The target is 7,8-dihydroneopterin aldolase from Hyphomicrobiales, an enzyme of folate biosynthesis.

Target sequence: MKGVIDIVGLVLFAKHGVLDEEARIGQRFILDIKLEADVTEAVKHDRLADTVDYGEVVAVTESIFRGKRFYLIEAAAAHVASGILAHFPAVTNVRVTVKKPSAPISAVFDYVATTVERRRDG

The starting design was a 67-residue minibinder: NIYREMIAELEDIEIILKKALRAVAEKMSSGDEELKRLKHAVVILILLTGKAIYILEQKDFEERRRQ

Predicted complex (target, then binder):
Amino acid sequence: MKGVIDIVGLVLFAKHGVLDEEARIGQRFILDIKLEADVTEAVKHDRLADTVDYGEVVAVTESIFRGKRFYLIEAAAAHVASGILAHFPAVTNVRVTVKKPSAPISAVFDYVATTVERRRDG
Amino acid sequence: NIYREMIAELEDIEIILKKALRAVAEKMSSGDEELKRLKHAVVILILLTGKAIYILEQKDFEERRRQ
């Protein structure tokens, strides 16, 4: 049985970006994460140990997202996607969206964003 | 509450700063060092405003959780 787990609007502070100011000061990012996993045993036995614990996903995501600085939010998103697949064997697909609401660009917008999707066998 | 009031003001300021960044960029010519320094200052202010919003959002969440 395939289950979908969504983490929506996860706010993380990090220093991604091409500008020296971004590396020095940092900014907030907003992440949406969609996971696909086999939830057969979790549904059958109603045990936390049988599912992908979304609390652990949040902790791992924060560690990975903040553990290395990237120039491109695409690279940061891909790094998170790869790290989630590595840490949670039950996850078969992960989609990571990274939003950058404070991007220092000469325009008015709510945010700029990217979405990266990784399959375990692709 | 006070955190939400401050956040609202900073969100308005962030918009003003993005508009200021556009205005500076439109006036820049090659080799204009004063406008380059102003652009740099506006970028810093955008980022610091966003950081302040983040900090206040964390404080607001913590205070509401204790209630």
């Amino acid at each position: 049985m395939k289950g979908v787990i969504d983490i929506v609007g996860l706010v993380l502070f990090a220093k991604h970006g091409v500008l020296d100011e971004e590396a020095r000061i940092g900014q907030r990012f907003i992440l949406d994460i969609k996971l696909e996993a086999d939830v057969t045993e979790a549904v059958k036995h109603d045990r936390l140990a049988d599912t992908v614990d979304y609390g652990e996903v949040v902790a791992v995501t924060e560690s990975i997202f903040r553990g290395k600085r990237f120039y491109l939010i695409e690279a940061a998103a891909a790094h998170v996607a790869s790290g989630i697949l590595a840490h949670f064997p039950a996850v078969t697909n992960v989609r990571v969206t990274v939003k950058k609401p404070s991007a220092p660009i000469s325009a008015v917008f709510d945010y700029v964003a990217t979405t990266v999707e990784r399959r375990r066998d692709g | 509450n006070i955190y939400r009031e401050m956040i609202a003001e900073l969100e308005d300021i962030e918009i003003i700063l993005k508009k200021a960044l556009r205005a500076v960029a439109e006036k820049m010519s090659s080799g204009d060092e004063e406008l380059k320094r102003l652009k740099h200052a506006v970028v810093i202010l955008i980022l610091l405003t966003g950081k302040a919003i983040y900090i206040l959002e964390q404080k607001d969440f913590e205070e509401r959780r204790r209630q």

The site spans a target helix carrying E21, E22, R24 and I25, strands carrying V11, F13, Q27 and R28, and loops at L19 and from P101 to F109. Each step mutated the binder's current lead, initially the starting design. Every structure and effect on binding described here came from computation, not experiment.

The first step was L47E/E57Q, in the binder's second helix. L47 lay against target E21, E22, I25 and Q27, while E57 only grazed target R28. As modelled, the variant was a far weaker binder, with no reliable placement on the target. Putting a negative charge beside two glutamates may have been the problem.

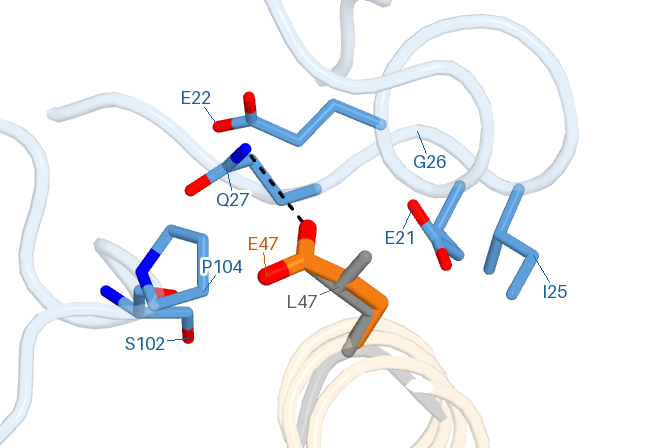
L47E near target E21, E22, I25 and Q27, with the old side chain gray, the new one orange and target residues blue. Dashes in these pictures mark polar contacts in a single prediction; only those that persist from model to model count as bonds in the text.

I53Q/Y54I changed two neighbours further along that helix: I53 rested on target R28, and Y54 covered target V11, F13 and R28. The pair was predicted to destabilize the complex greatly. No convincing bound arrangement emerged, perhaps because a polar glutamine and a smaller isoleucine covered these strands poorly.

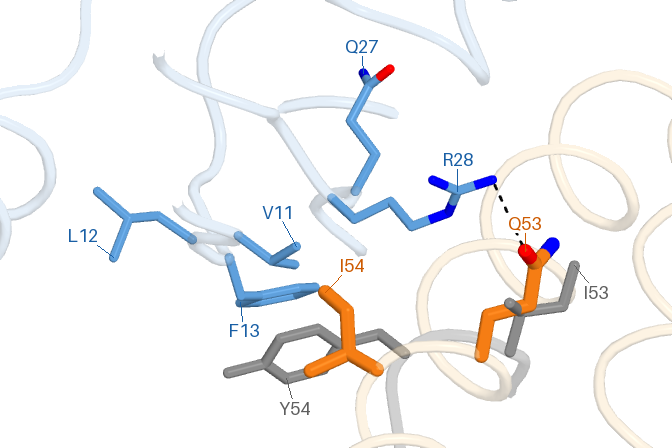
I53Q/Y54I beside target V11, F13 and R28.

K18M/L47I revisited L47 and changed K18, a first-helix residue that hydrogen-bonded to the target backbone at P101 and F109. The modelled grip loosened drastically, and the binder could not be placed with confidence. Methionine cannot replace lysine's hydrogen bonds, and isoleucine branches differently from leucine, so either mutation could have been responsible.

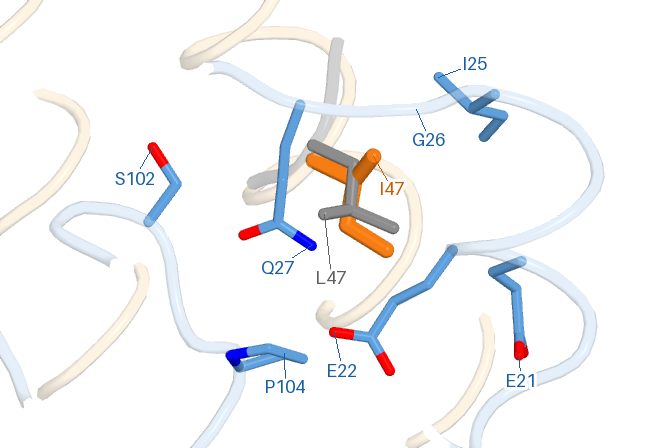
L47I among target E21, E22, I25 and Q27.

K19L/V43I altered K19, which touched target V108, and V43, which touched target E21 and P104. Binding was predicted to be better, and this became the current lead. The leucine kept the V108 contact, while I43 kept both partners and also reached target L19. Its extra carbon plausibly filled spare room, though neither mutation was tested alone.

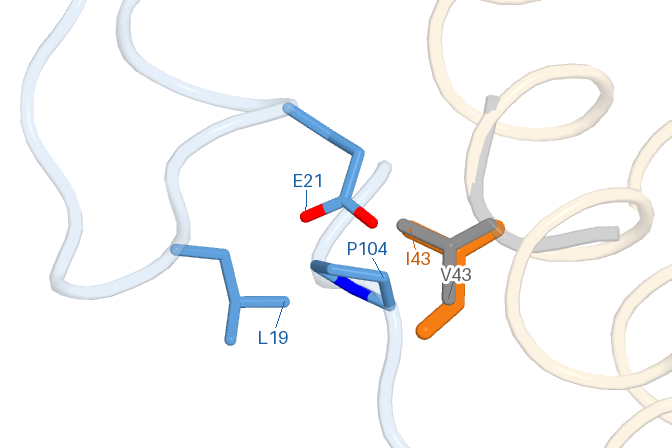
V43I with target L19, E21 and P104.

E14S/I44G shortened two side chains. E14 had a salt bridge to target R28 and a hydrogen bond to target S102, and I44 leaned on target I25. The pair seemed not to matter for computed binding and was not kept. S14 made no lasting contact and G44 very little. Binder G50 lost its backbone hydrogen bond to target R28, but binder E57 formed a salt bridge with that arginine, possibly compensating.

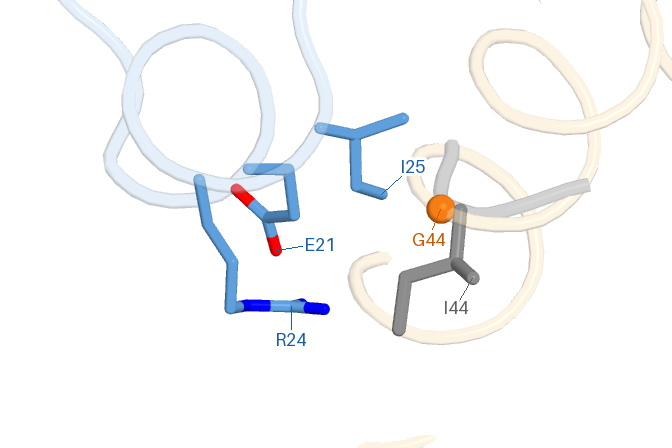
I44G near target E21, R24 and I25.

In L21R/I46L, the old L21 sat against target P104, I105 and S106, and I46 brushed target S102 and P104. The model suggested a weaker binder. R21 hydrogen-bonded to the target's A103 backbone, but the leucine's packing was gone and L46 had no stable partner. The bonds from binder E14 to target S102 and from binder K18 to target P101 also disappeared, suggesting a disturbed fit along the loop.

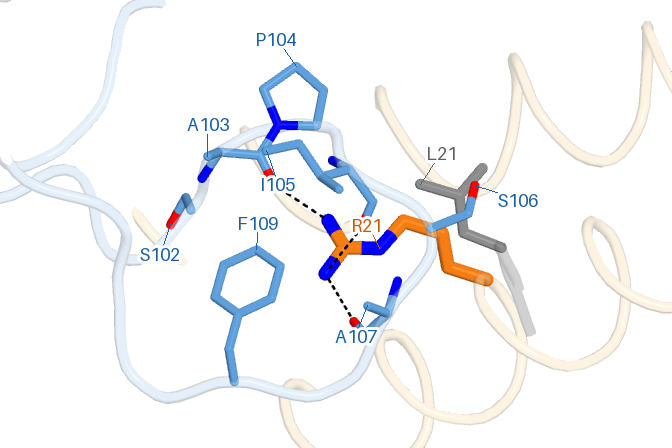
L21R against the target loop, including A103, P104, I105 and S106.

K18R/I44S replaced the lysine bonded to target P101 and F109 and the isoleucine on target I25. It stabilized the modelled complex, and both mutations joined the current lead. R18 hydrogen-bonded to the target backbone at P101, A103 and I105 and lay against A107 and F109, while S44 made only glancing contacts. Binder I46 took over from L21 on target P104. Arginine's broad tip can donate hydrogen bonds to several carbonyls at once, which may explain the gain.

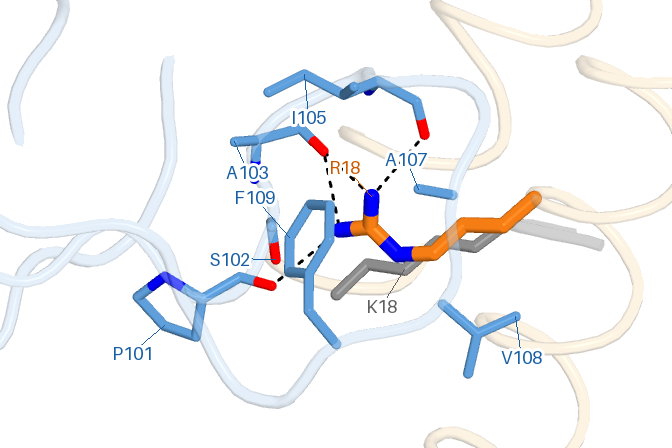
K18R with target P101, A103, I105, A107 and F109.

L47Q/K51G changed the leucine nestled among target E21, E22, I25 and Q27, plus K51, which rested on target F13. The predicted grip loosened sharply, leaving no dependable bound structure. Glutamine is uncharged, so repulsion could not explain this result. Lost nonpolar packing or a helix made floppier by glycine could.

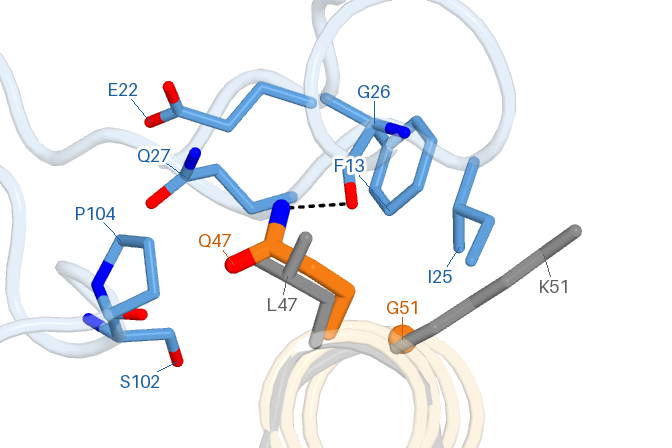
L47Q/K51G near target F13, E22, I25 and Q27.

H40R/L47H combined another mutation of that leucine with one at H40, which hydrogen-bonded to target E21. Binding was expected to be far poorer, and again the model found no trustworthy placement. Every pair that replaced L47 had ended this way, suggesting that both its shape and its hydrophobicity mattered, although it was never changed alone.

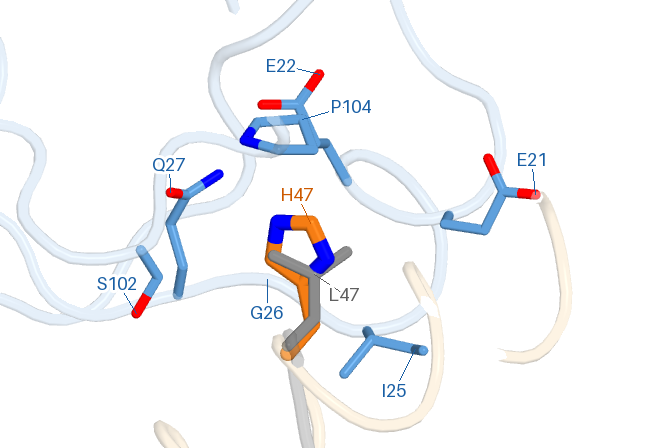
L47H among target E21, E22, I25 and Q27.

I15S/R22T changed first-helix residues that touched target V108 and S106, respectively. It seemed to make little difference to predicted binding, so the current lead stood. S15 lost its contact, but T22 stayed on S106 and hydrogen-bonded to the target's A107 backbone. Binder R18 picked up target V108 while binder I46 left target P104, so gains and losses may have cancelled.

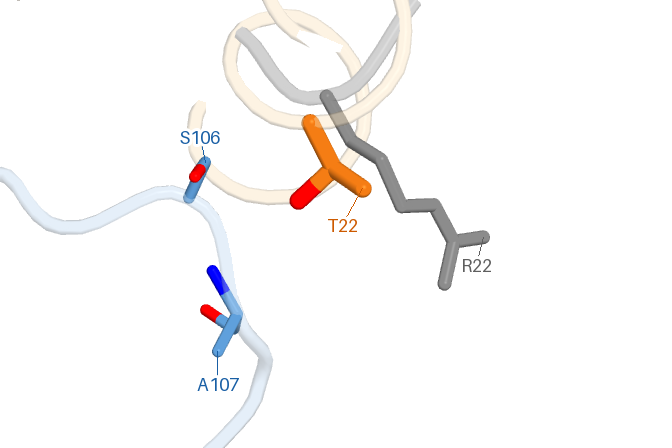
R22T beside target S106 and A107.

E14Q/I46N altered the glutamate bonded to target S102 and the isoleucine on target P104. The variant was modelled as a weaker binder. Q14 preserved the hydrogen bond, whereas N46 merely skimmed S102, and binder R18 lost its bond to target I105. Losing a nonpolar partner for the proline ring seemed the likelier cause.

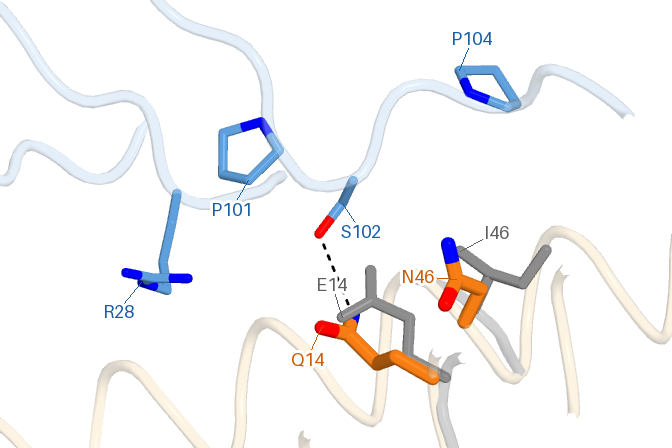
E14Q/I46N with target R28, P101, S102 and P104.

H40K/Y54M exchanged the histidine bonded to target E21 and the tyrosine spanning target V11, F13 and R28. It was computed to destabilize the complex. K40 formed a salt bridge with E21, but M54 no longer reached V11, and binder E14 lost its bond to target S102. The new charge pair apparently could not offset those losses.

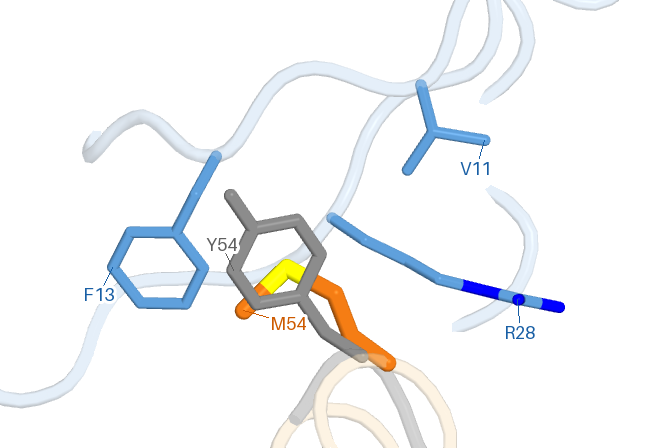
Y54M against target V11, F13 and R28.

E14Q/K51A again changed the partner of target S102, this time along with the lysine on target F13. The modelled grip neither tightened nor loosened appreciably, and the pair was set aside. Q14 still bonded to S102, and A51 still touched F13. This tolerance of glutamine pointed further toward I46N as the earlier liability.

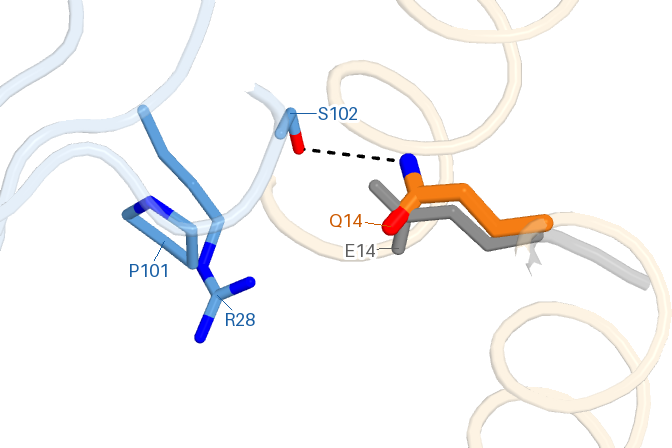
E14Q near target R28, P101 and S102.

A25E/K59M changed one residue in each helix, neither in steady contact with the target. Predicted binding was better, making this the current lead. E25 reached target S106 with a hydrogen bond, while M59 still had no consistent partner. A carboxylate suits a serine hydroxyl, so the new bond was the likeliest explanation, though a contribution from M59 could not be excluded.

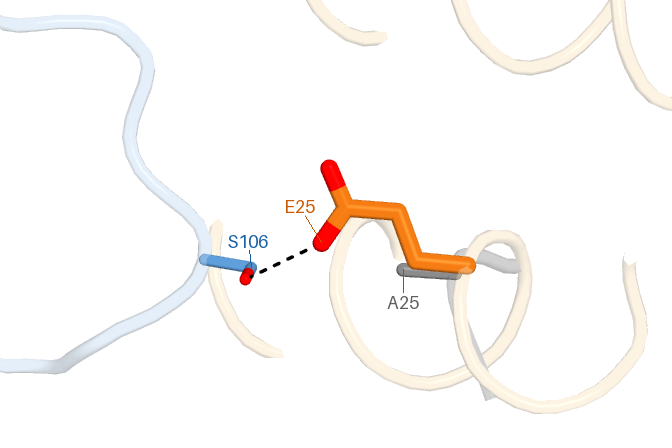
A25E beside target S106.

L21M/L48F replaced two leucines, L21 on target I105 and S106, and L48 on target I25. The swap appeared to have little bearing on modelled binding and was not adopted. M21 kept its partners and added target P104, and F48 stayed on I25. Both positions seemed to accept another sizeable hydrophobic side chain.

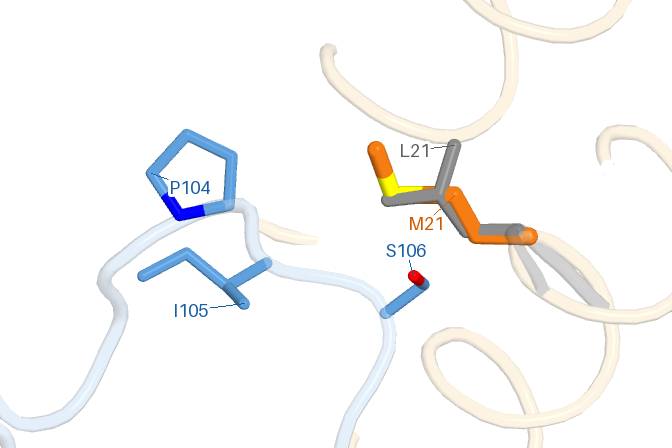
L21M with target P104, I105 and S106.

E14W/E25T changed the glutamates that hydrogen-bonded to target S102 and S106. The prediction was a far weaker binder. W14 lay against target P101 and S102 without a hydrogen bond, and T25 lost touch with the target. Target R28 gained a salt bridge to binder E57 but lost its contacts with binder G50 and I53. The bulky tryptophan may have shifted the interface, while threonine was probably too short to reach S106.

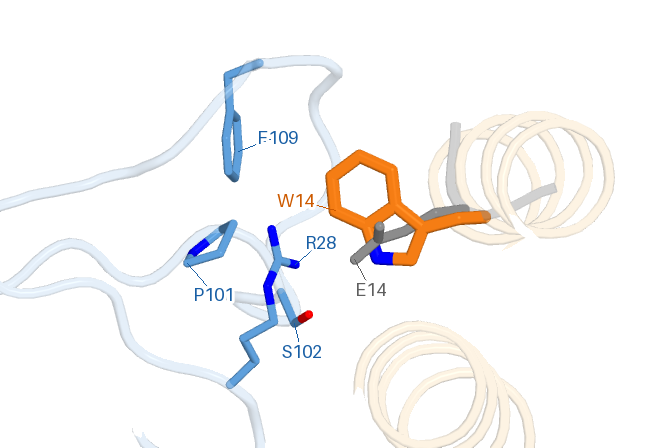
E14W near target R28, P101, S102 and F109.

The best design overall carried K18R/K19L/A25E/V43I/I44S/K59M. It was predicted to bind far better than the start, with a confidently modelled interface in which binder S44 also hydrogen-bonded to target R24.

Final sequence: NIYREMIAELEDIEIILRLALRAVEEKMSSGDEELKRLKHAVISLILLTGKAIYILEQMDFEERRRQ

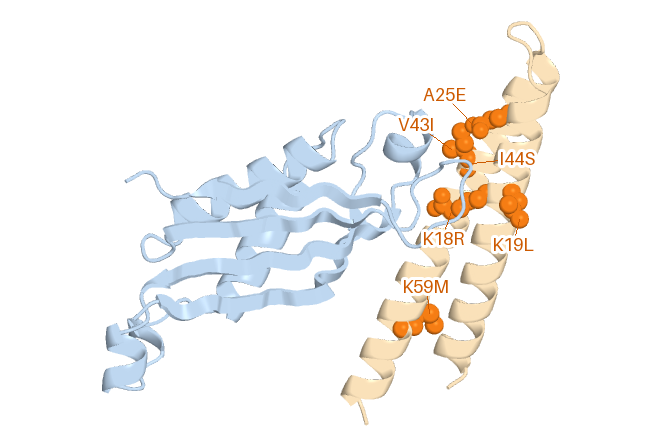
The whole final complex, with the target pale blue, the binder pale orange and side chains that differ from the start as orange spheres.

Against this target's long loop, the predictions favored a binder with arginine at 18 to bond to the backbone, glutamate at 25 to reach target S106, a hydrophobic residue at 21, and glutamate or glutamine at 14 for target S102. On the binder's second helix, they favored leucine at 47 against the target helix, isoleucines at 43 and 46 around target P104, and isoleucine at 53 with tyrosine at 54 over the strands. Binder positions 15, 22, 44 and 48 looked more forgiving, and 51 accepted alanine. Because mutations came in pairs, these preferences are inferences. The predictions argued against tryptophan at 14, arginine at 21, a polar residue at 46, losing the ring at 54 and, most consistently, replacing L47.